Designing a nanobody against the thioesterase YbgC

The binder covers the exposed face of a beta sheet on YbgC, an acyl-CoA thioester hydrolase from Gammaproteobacteria, along with neighboring loops and helical segments near both ends of the chain. Hydrophobic patches lie among charged side chains here, many of them acidic. All structures and binding outcomes below come from computation, and none is measured.

Target sequence: MPESLAEFRLPIRVYVEDTDAGGIVFYANYLKYMERARTELMRSLGFDKPALFDDMQFVVSQVSLKYHSPAILDDQISVTAVLSKASRVTFEMTQHVFRGDELLVEGWVKVACINSTSKRPQGMPKPMFNALTENFNQQA

Starting nanobody: QVQLVESGGGLVQAEGSLRLSCLVSGDIFSDYPLGWYRQAPGKQREFVARISSFGFPYYADSVRGRFTISKDNSKKTLYLQMGSLQPEDTAVYYCRLYSRRGYWGQGTQVTVSS

Structure prediction before any mutation:
């Protein structure tokens, strides 16, 4: 169920494998949820990873998380992925984890676009960049 | 006790501009995302814009390119600069702090005349 028509959200059920002995999601697993959300955002834009990234890969270079409240076993959470800043060779996303309207985790991530072989910066294909930035508000 | 107080609403002609402010009492201003919502008569409250606690904005499609959300941590104030206003932007505008409890302001009326 979308929380906002303009905001990409990935619904996730919290399973036992995601939790620690106290029944809450282990803090590092939010990074996995956020990665899935970014992957599914790209898929929704028409860019499947194996078919579209032959000579390019995305590498997370920085991440920052703020943990406000834990998700627990069997929660239905939604994980957002919203573009915050972009160039042809990097992009930054704000990602939130919600349980209903309650904000559980806030994240920021910076992703570099690199050539898969040389490992040097490489610009996104123009169609991918255009699709990613179509609904994005660029900073002044 | 956290309170959010909107101001800056009013009557404006189409294609005009208006700046809304939301003053937040309490020390948690910088810790959470902040946002603006609006509700037109007979409609459900809808999302307008949000700014992350890291300072990054996000906009509904209907306002992207026309509205700018910003904040001033030292003044504990959230802003919405509204440009190129149209009659369909007429609504009561509410600010929101995305804490666990979820605080809302009382709203400020914006009316755009054609």
């Amino acid at each position: 169920m979308p929380e906002s028509l303009a905001e990409f959200r990935l619904p996730i059920r919290v399973y036992v494998e995601d939790t620690d002995a106290g029944g809450i999601v282990f803090y590092a697993n939010y990074l996995k949820y956020m990665e899935r959300a970014r992957t599914e955002l790209m898929r929704s834009l028409g860019f499947d990873k194996p078919a579209l990234f032959d000579d390019m890969q995305f590498v997370v270079s920085q991440v920052s998380l703020k943990y406000h409240s834990p998700a627990i076993l069997d929660d239905q959470i939604s994980v957002t992925a919203v573009l915050s800043k972009a160039s042809r060779v990097t992009f930054e996303m704000t990602q939130h984890v919600f349980r209903g309207d309650e904000l559980l985790v806030e994240g920021w991530v910076k992703v570099a676009c690199i050539n898969s072989t040389s490992k040097r910066p490489q610009g996104m294909p123009k169609p991918m960049f255009n699709a990613l930035t179509e609904n994005f508000n660029q900073q002044a | 006790q956290v309170q959010l107080v909107e101001s800056g609403g009013g009557l404006v002609q189409a294609e005009g501009s208006l700046r809304l402010s939301c003053l937040v009492s309490g020390d948690i201003f910088s810790d959470y995302p902040l946002g603006w919502y609006r509700q037109a008569p007979g409609k459900q409250r809808e999302f307008v814009a949000r700014i992350s606690s890291f300072g990054f904005p996000y906009y509904a499609d209907s306002v992207r390119g026309r509205f700018t959300i910003s904040k001033d941590n030292s003044k504990k104030t959230l802003y919405l600069q509204m440009g190129s206003l149209q009659p369909e932007d007429t609504a009561v505008y509410y600010c929101r702090l995305y804490s666990r409890r979820g605080y809302w302001g009382q709203g400020t009326q914006v009316t755009v005349s054609s």

Residues are numbered sequentially along each chain, not by an antibody scheme. At the start, the binder's CDR1 loop lies against target His68 and Leu103, CDR2 spans the sheet from Glu7 to Trp108, and CDR3 meets Phe98 and Glu102. Each trial changes the working design, the best one so far.

The first trial changes serine 99 to glutamine in CDR3, and predicted affinity rises sharply. Neither side chain makes a lasting contact with the target, so the contacts do not explain the gain. An effect on the loop's own shape is one possibility. Gln99 enters the working design.

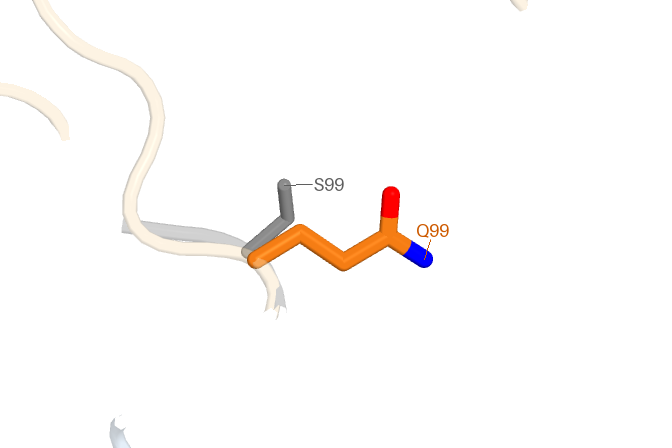
The change of serine 99 to glutamine, with the old side chain gray and the new one orange; target residues, blue in these close-ups, are too distant to appear. The close-ups each come from a single predicted structure, whose polar contacts are dashed; only those that persist from model to model count as bonds in the text.

Three CDR1 changes, serine 30 to glutamate, tyrosine 32 to serine and proline 33 to arginine, are together predicted to impair binding severely. Ser30 only grazes target Lys66, but Tyr32 rests on His68, and Pro33 sits against His96, Leu103 and Glu106. The variant cannot be placed reliably on the target. Losing both rings while adding a long, charged arginine may spoil the fit, though no single change can be blamed. All three are dropped.

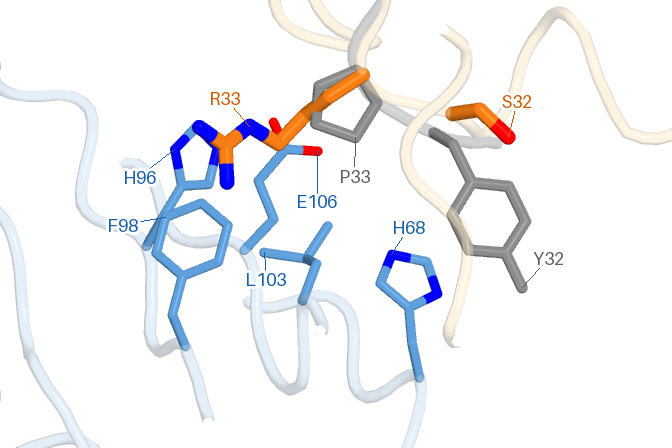
Proline 33 to arginine and tyrosine 32 to serine, overlaid on the earlier pose with target His68, His96, Phe98, Leu103 and Glu106.

Changing arginine 100 to tyrosine in CDR3 leaves predicted affinity about the same. The arginine forms a backbone-to-backbone hydrogen bond with target Leu103, while the tyrosine only brushes Ser69, Glu102 and Leu103. The side chain here seems to contribute little, and Arg100 stays.

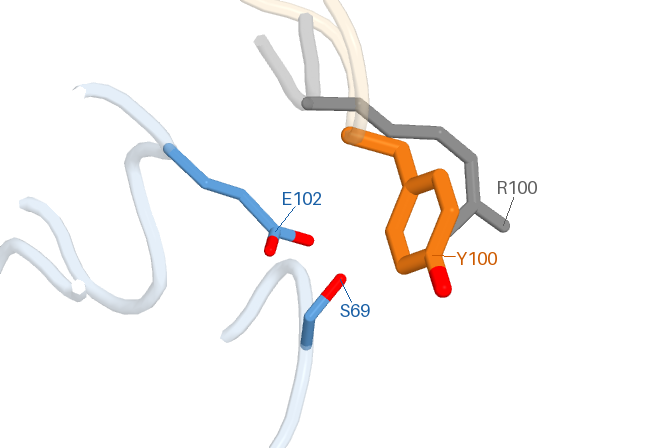
Arginine 100 to tyrosine, beside target Ser69 and Glu102.

With serine 30 to aspartate and tyrosine 32 to asparagine in CDR1, plus tyrosine 58 to leucine in CDR2, the design is predicted to bind more tightly. Asp30 remains at the fringe of target Lys66, and Asn32 hydrogen bonds to His68 where the ring used to pack. Leu58 gives up a hydrogen bond to the backbone of Glu7 but lies against Ala6, Glu7 and Val82, a partly nonpolar patch that plausibly suits it. The binder's Asp31 also gains a salt bridge to Lys66, and its Phe47 meets Ala6. The three changes are kept as a set, with their separate effects unresolved.

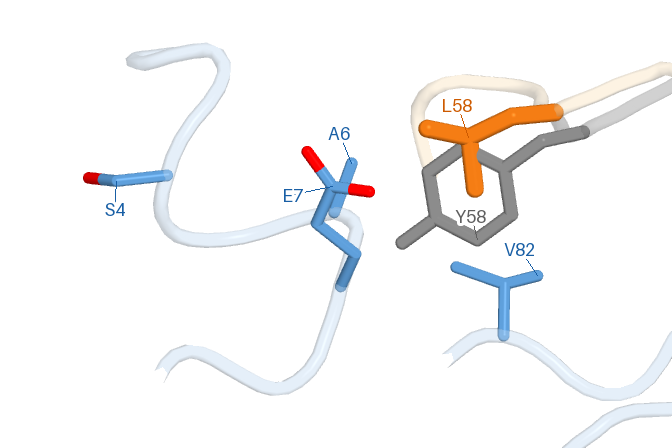
Tyrosine 58 to leucine, with target Ser4, Ala6, Glu7 and Val82.

Next, phenylalanine 54 to arginine in CDR2 is favored by the calculation. The phenylalanine touches target Ser64, Lys66, Glu106, Gly107 and Trp108, whereas the arginine packs only on Trp108, so broader contact is not the reason. Arginine can lie along an aromatic ring while keeping its charge in water, and that charge may suit a generally acidic surface. Arg54 is carried forward.

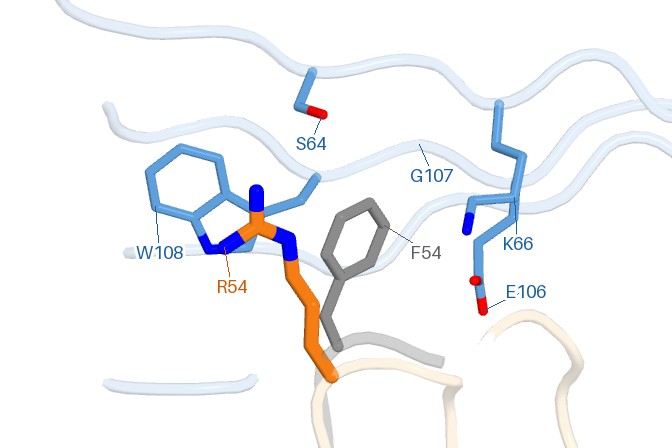
Phenylalanine 54 to arginine, with target Ser64, Lys66, Glu106, Gly107 and Trp108.

The following trial combines arginine 50 to glutamine, leucine 58 to methionine and tyrosine 98 to tryptophan, and the model makes this design far less likely to bind. In the working design, Arg50 of CDR2 forms salt bridges with target Glu3 and Glu7 and a hydrogen bond with His96. Leu58 covers the Val82 patch, and Tyr98 of CDR3 hydrogen bonds to Glu3 while packing on target Phe98 and Leu103. No dependable binding arrangement emerges for the variant. The lost charge and the bulkier ring are both plausible causes, and the set is discarded.

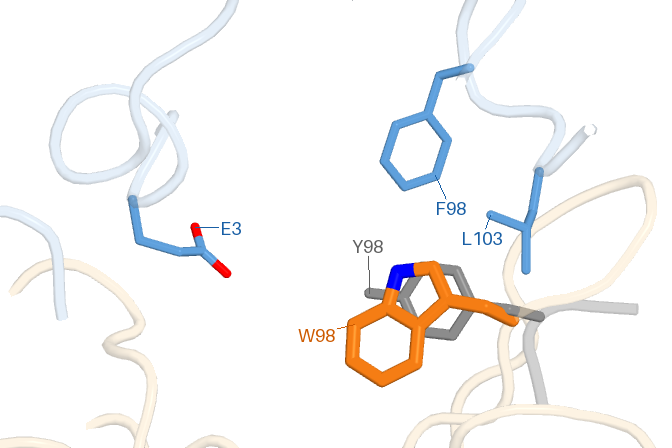
Tyrosine 98 to tryptophan, with target Glu3, Phe98 and Leu103.

For serine 52 to leucine in CDR2, predicted affinity falls steeply. The serine makes only light contact with target Thr94 and Glu106, yet with leucine the model finds no convincing complex. There may be little room between the loop and the sheet at this point. Ser52 stays.

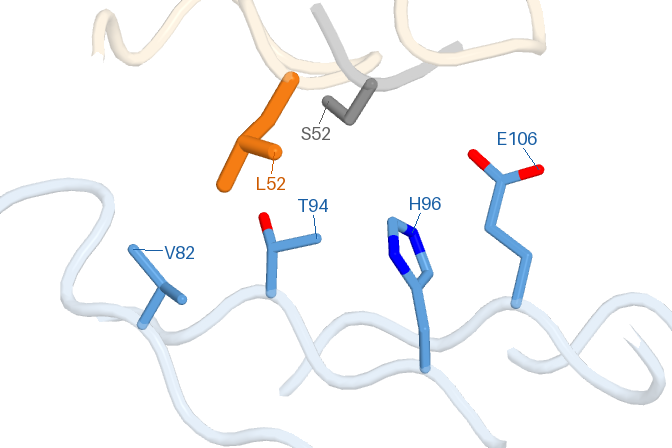
Serine 52 to leucine, with target Val82, Thr94, His96 and Glu106.

At the same position, serine 52 to tyrosine is strongly disfavored by the calculation. Tyrosine retains a hydroxyl but carries it on a large ring, and the placement of the binder again becomes uncertain. Two chemically different, larger residues behaving alike suggest that size is the constraint. The serine is retained.

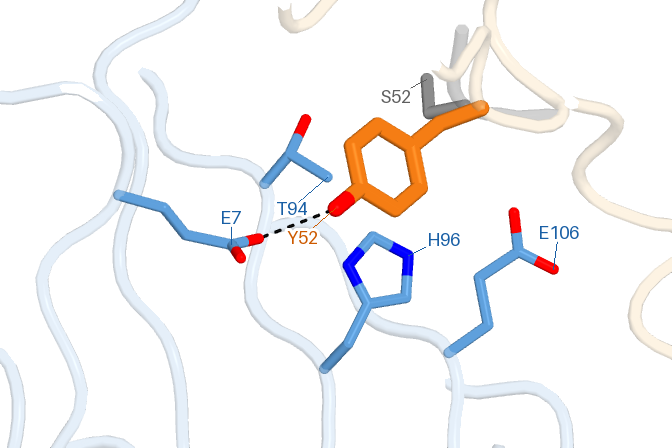
Serine 52 to tyrosine, with target Glu7, Thr94, His96 and Glu106.

One residue along, serine 53 to valine is predicted to make binding much weaker. Ser53 hydrogen bonds to target Glu106 through both its backbone and its side chain, and the valine variant has no well-defined position on the target. Valine lacks the hydroxyl and would put a branched, nonpolar group beside a carboxylate, which probably accounts for the loss. The change is dropped.

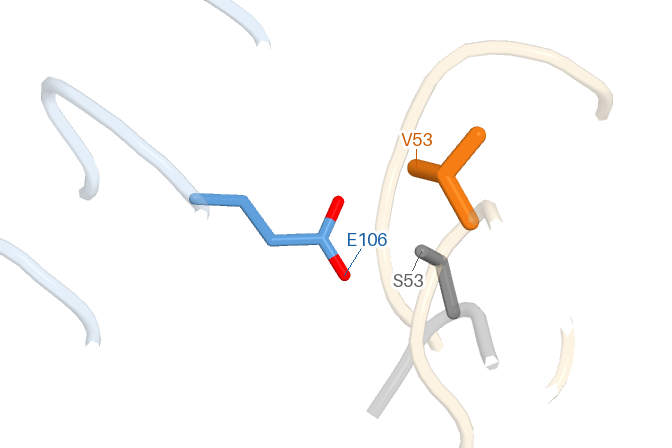
Serine 53 to valine, beside target Glu106.

Changing phenylalanine 56 to threonine in CDR2 makes the design less likely to bind, by the model. The phenylalanine rests on target Ser84. Threonine packs on and hydrogen bonds to both Ser84 and Thr94, but the binder's Leu58 loses its contact with Val82. Exposed hydrogen bonds compete with water and may not repay the loss of a broad nonpolar ring. Phe56 remains.

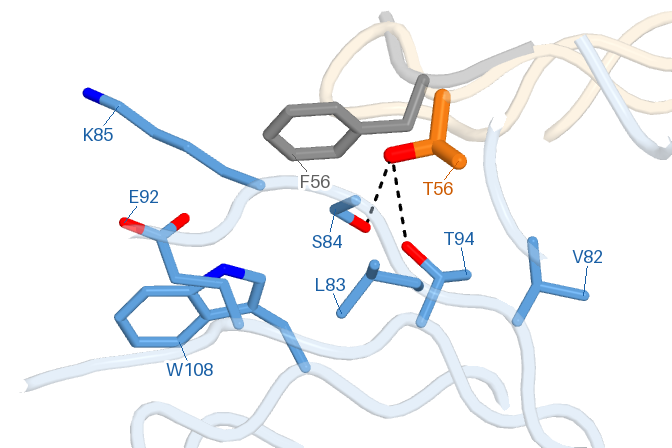
Phenylalanine 56 to threonine, with target residues including Val82, Ser84, Thr94 and Trp108.

Tyrosine 59 to serine, also in CDR2, has essentially no effect on predicted binding. Packing against target Gln139 gives way to a backbone hydrogen bond with Ser4, and the binder's Tyr37 and Tyr98 lose their hydrogen bonds to Glu3. This edge of the interface appears able to rearrange at little cost. The working design keeps Tyr59.

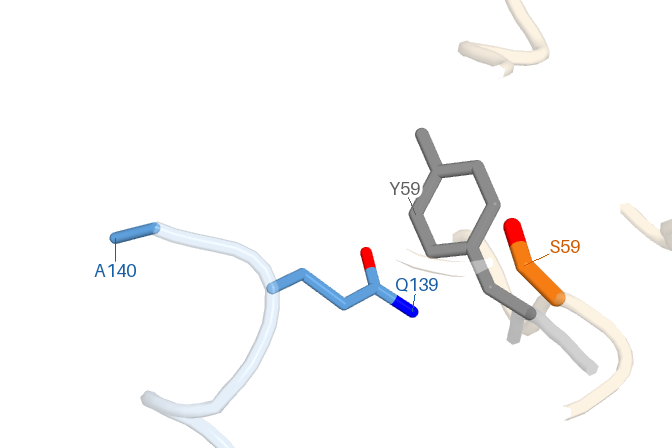
Tyrosine 59 to serine, near target Gln139 and Ala140.

Asparagine 32 to tyrosine, a return to the starting residue, is predicted to improve binding. By this stage the asparagine only skims target His68, and the tyrosine packs against it. The binder's Asp31 trades its salt bridge with Lys66 for a backbone hydrogen bond to His68. Contact between the two rings probably helps, and the result suggests that the earlier three-way gain came from position 30, position 58 or both. Tyr32 rejoins the working design.

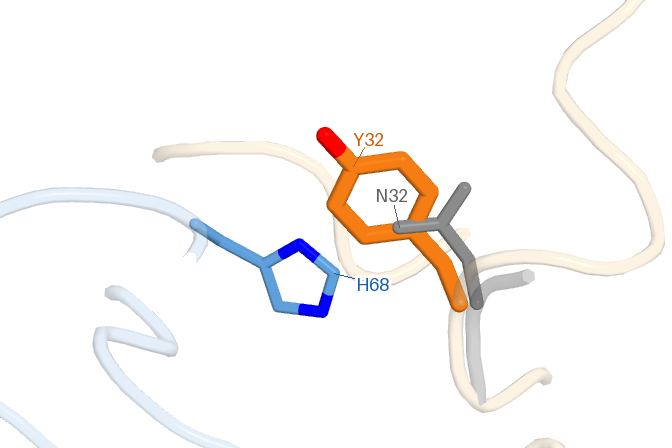
Asparagine 32 to tyrosine, beside target His68.

Arginine 50 to lysine, tyrosine 98 to phenylalanine and arginine 101 to lysine together lower predicted affinity drastically. The changes are conservative, yet the model no longer settles on a complex. Lysine keeps the charge of Arg50 but lacks the broad guanidinium group that links target Glu3, Glu7 and His96. Phenylalanine lacks the hydroxyl that Tyr98 offers Glu3, while Arg101 has only marginal contact with Glu102. Position 50 is a reasonable suspect, but it is not tested alone. None of the three is kept.

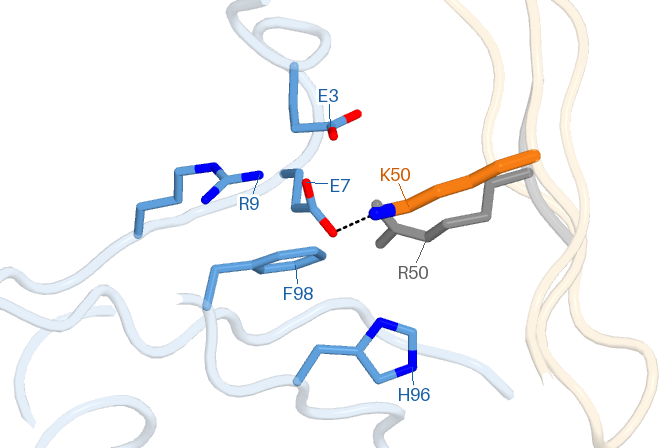
Arginine 50 to lysine, with target Glu3, Glu7, Arg9, His96 and Phe98.

With arginine 54 to isoleucine, the design is predicted to bind more weakly. Both residues pack on target Trp108. The binder's Arg50 loses its hydrogen bond to His96, however, and the backbone hydrogen bond from Asp31 moves from His68 to Lys66. Since arginine also outperforms phenylalanine here, nonpolar contact alone seems not to be enough. Arg54 stays.

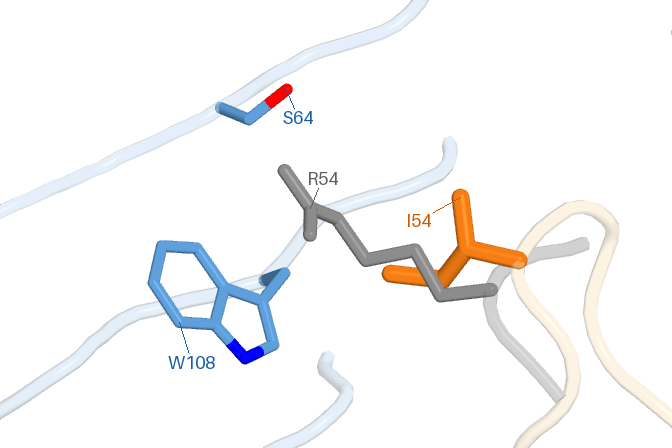
Arginine 54 to isoleucine, with target Ser64 and Trp108.

Another trial joins tyrosine 32 to glutamine, arginine 54 to glutamine and arginine 96 to lysine, a combination heavily disfavored by the calculation. Gln32 leaves target His68 and only grazes Glu106, while Gln54 still meets Trp108 but carries no charge. In CDR3, Arg96 has a salt bridge to target Glu3 and a hydrogen bond to the backbone of Asp101, and Lys96 keeps neither. The binder's Asp31 gains a salt bridge to Lys66 and its Asp61 reaches Leu5, evidently without making up the deficit. The loss cannot be assigned to one change, and all are rejected.

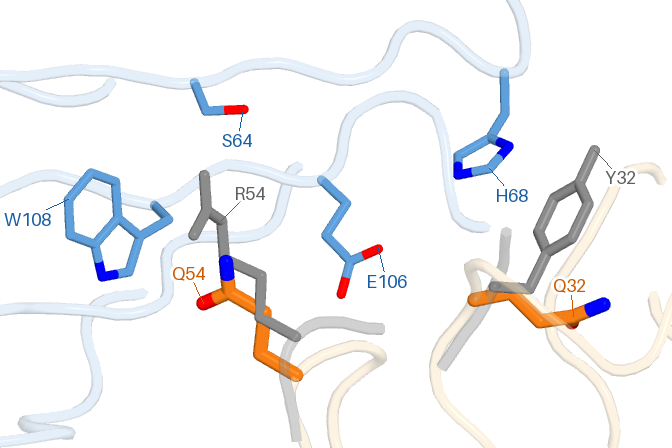
Arginine 54 to glutamine and tyrosine 32 to glutamine, with target Ser64, His68, Glu106 and Trp108.

Leucine 58 to aspartate is predicted to impair binding greatly. The leucine lies against target Ala6, Glu7 and Val82, and with aspartate no trustworthy arrangement is found. A carboxylate here would face both nonpolar side chains and the like charge of Glu7, a likely explanation. Leu58 is retained.

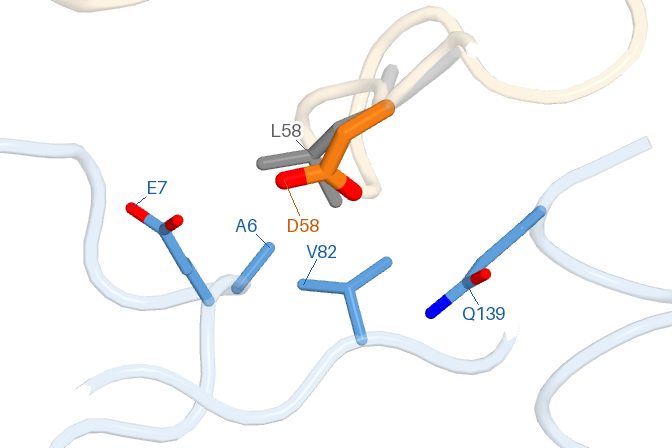
Leucine 58 to aspartate, with target Ala6, Glu7, Val82 and Gln139.

The best design overall is the one reached by restoring Tyr32. It differs from the start by Asp30, Arg54, Leu58 and Gln99, has a confidently modelled interface, and is predicted to bind much more tightly.

Final nanobody: QVQLVESGGGLVQAEGSLRLSCLVSGDIFDDYPLGWYRQAPGKQREFVARISSRGFPLYADSVRGRFTISKDNSKKTLYLQMGSLQPEDTAVYYCRLYQRRGYWGQGTQVTVSS

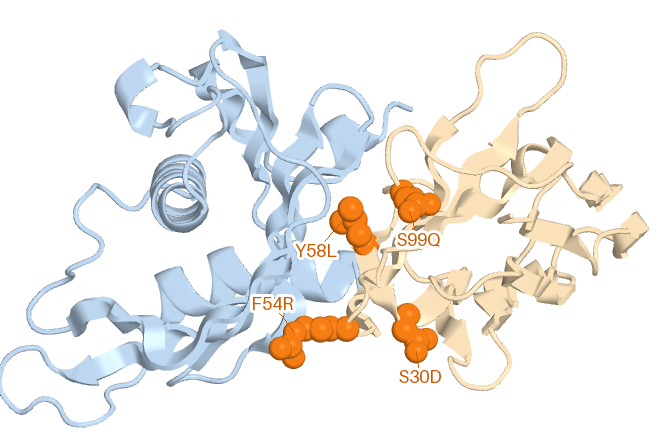
The final complex, with the target pale blue, the binder pale orange and the side chains that differ from the start as orange spheres.

The predictions favor a binder that meets this surface mainly through CDR2: a small serine at 52, a serine hydroxyl at 53 for target Glu106, arginine at 54 on Trp108, an aromatic ring at 56 over Ser84, and leucine at 58 on the Ala6 and Val82 patch. They also favor tyrosine at 32 against His68 and, for reasons the contacts leave open, glutamine at 99. Binder Arg50, Arg96 and Tyr98 engage the acidic region around target Glu3 and Glu7, and Pro33 lies on Leu103. These four look worth preserving, though the evidence comes only from combined changes. Positions 59 and 100 each tolerate the substitution tried. The calculations argue against bulk at 52, a nonpolar replacement at 53 or 54, a small polar residue at 56 and negative charge at 58.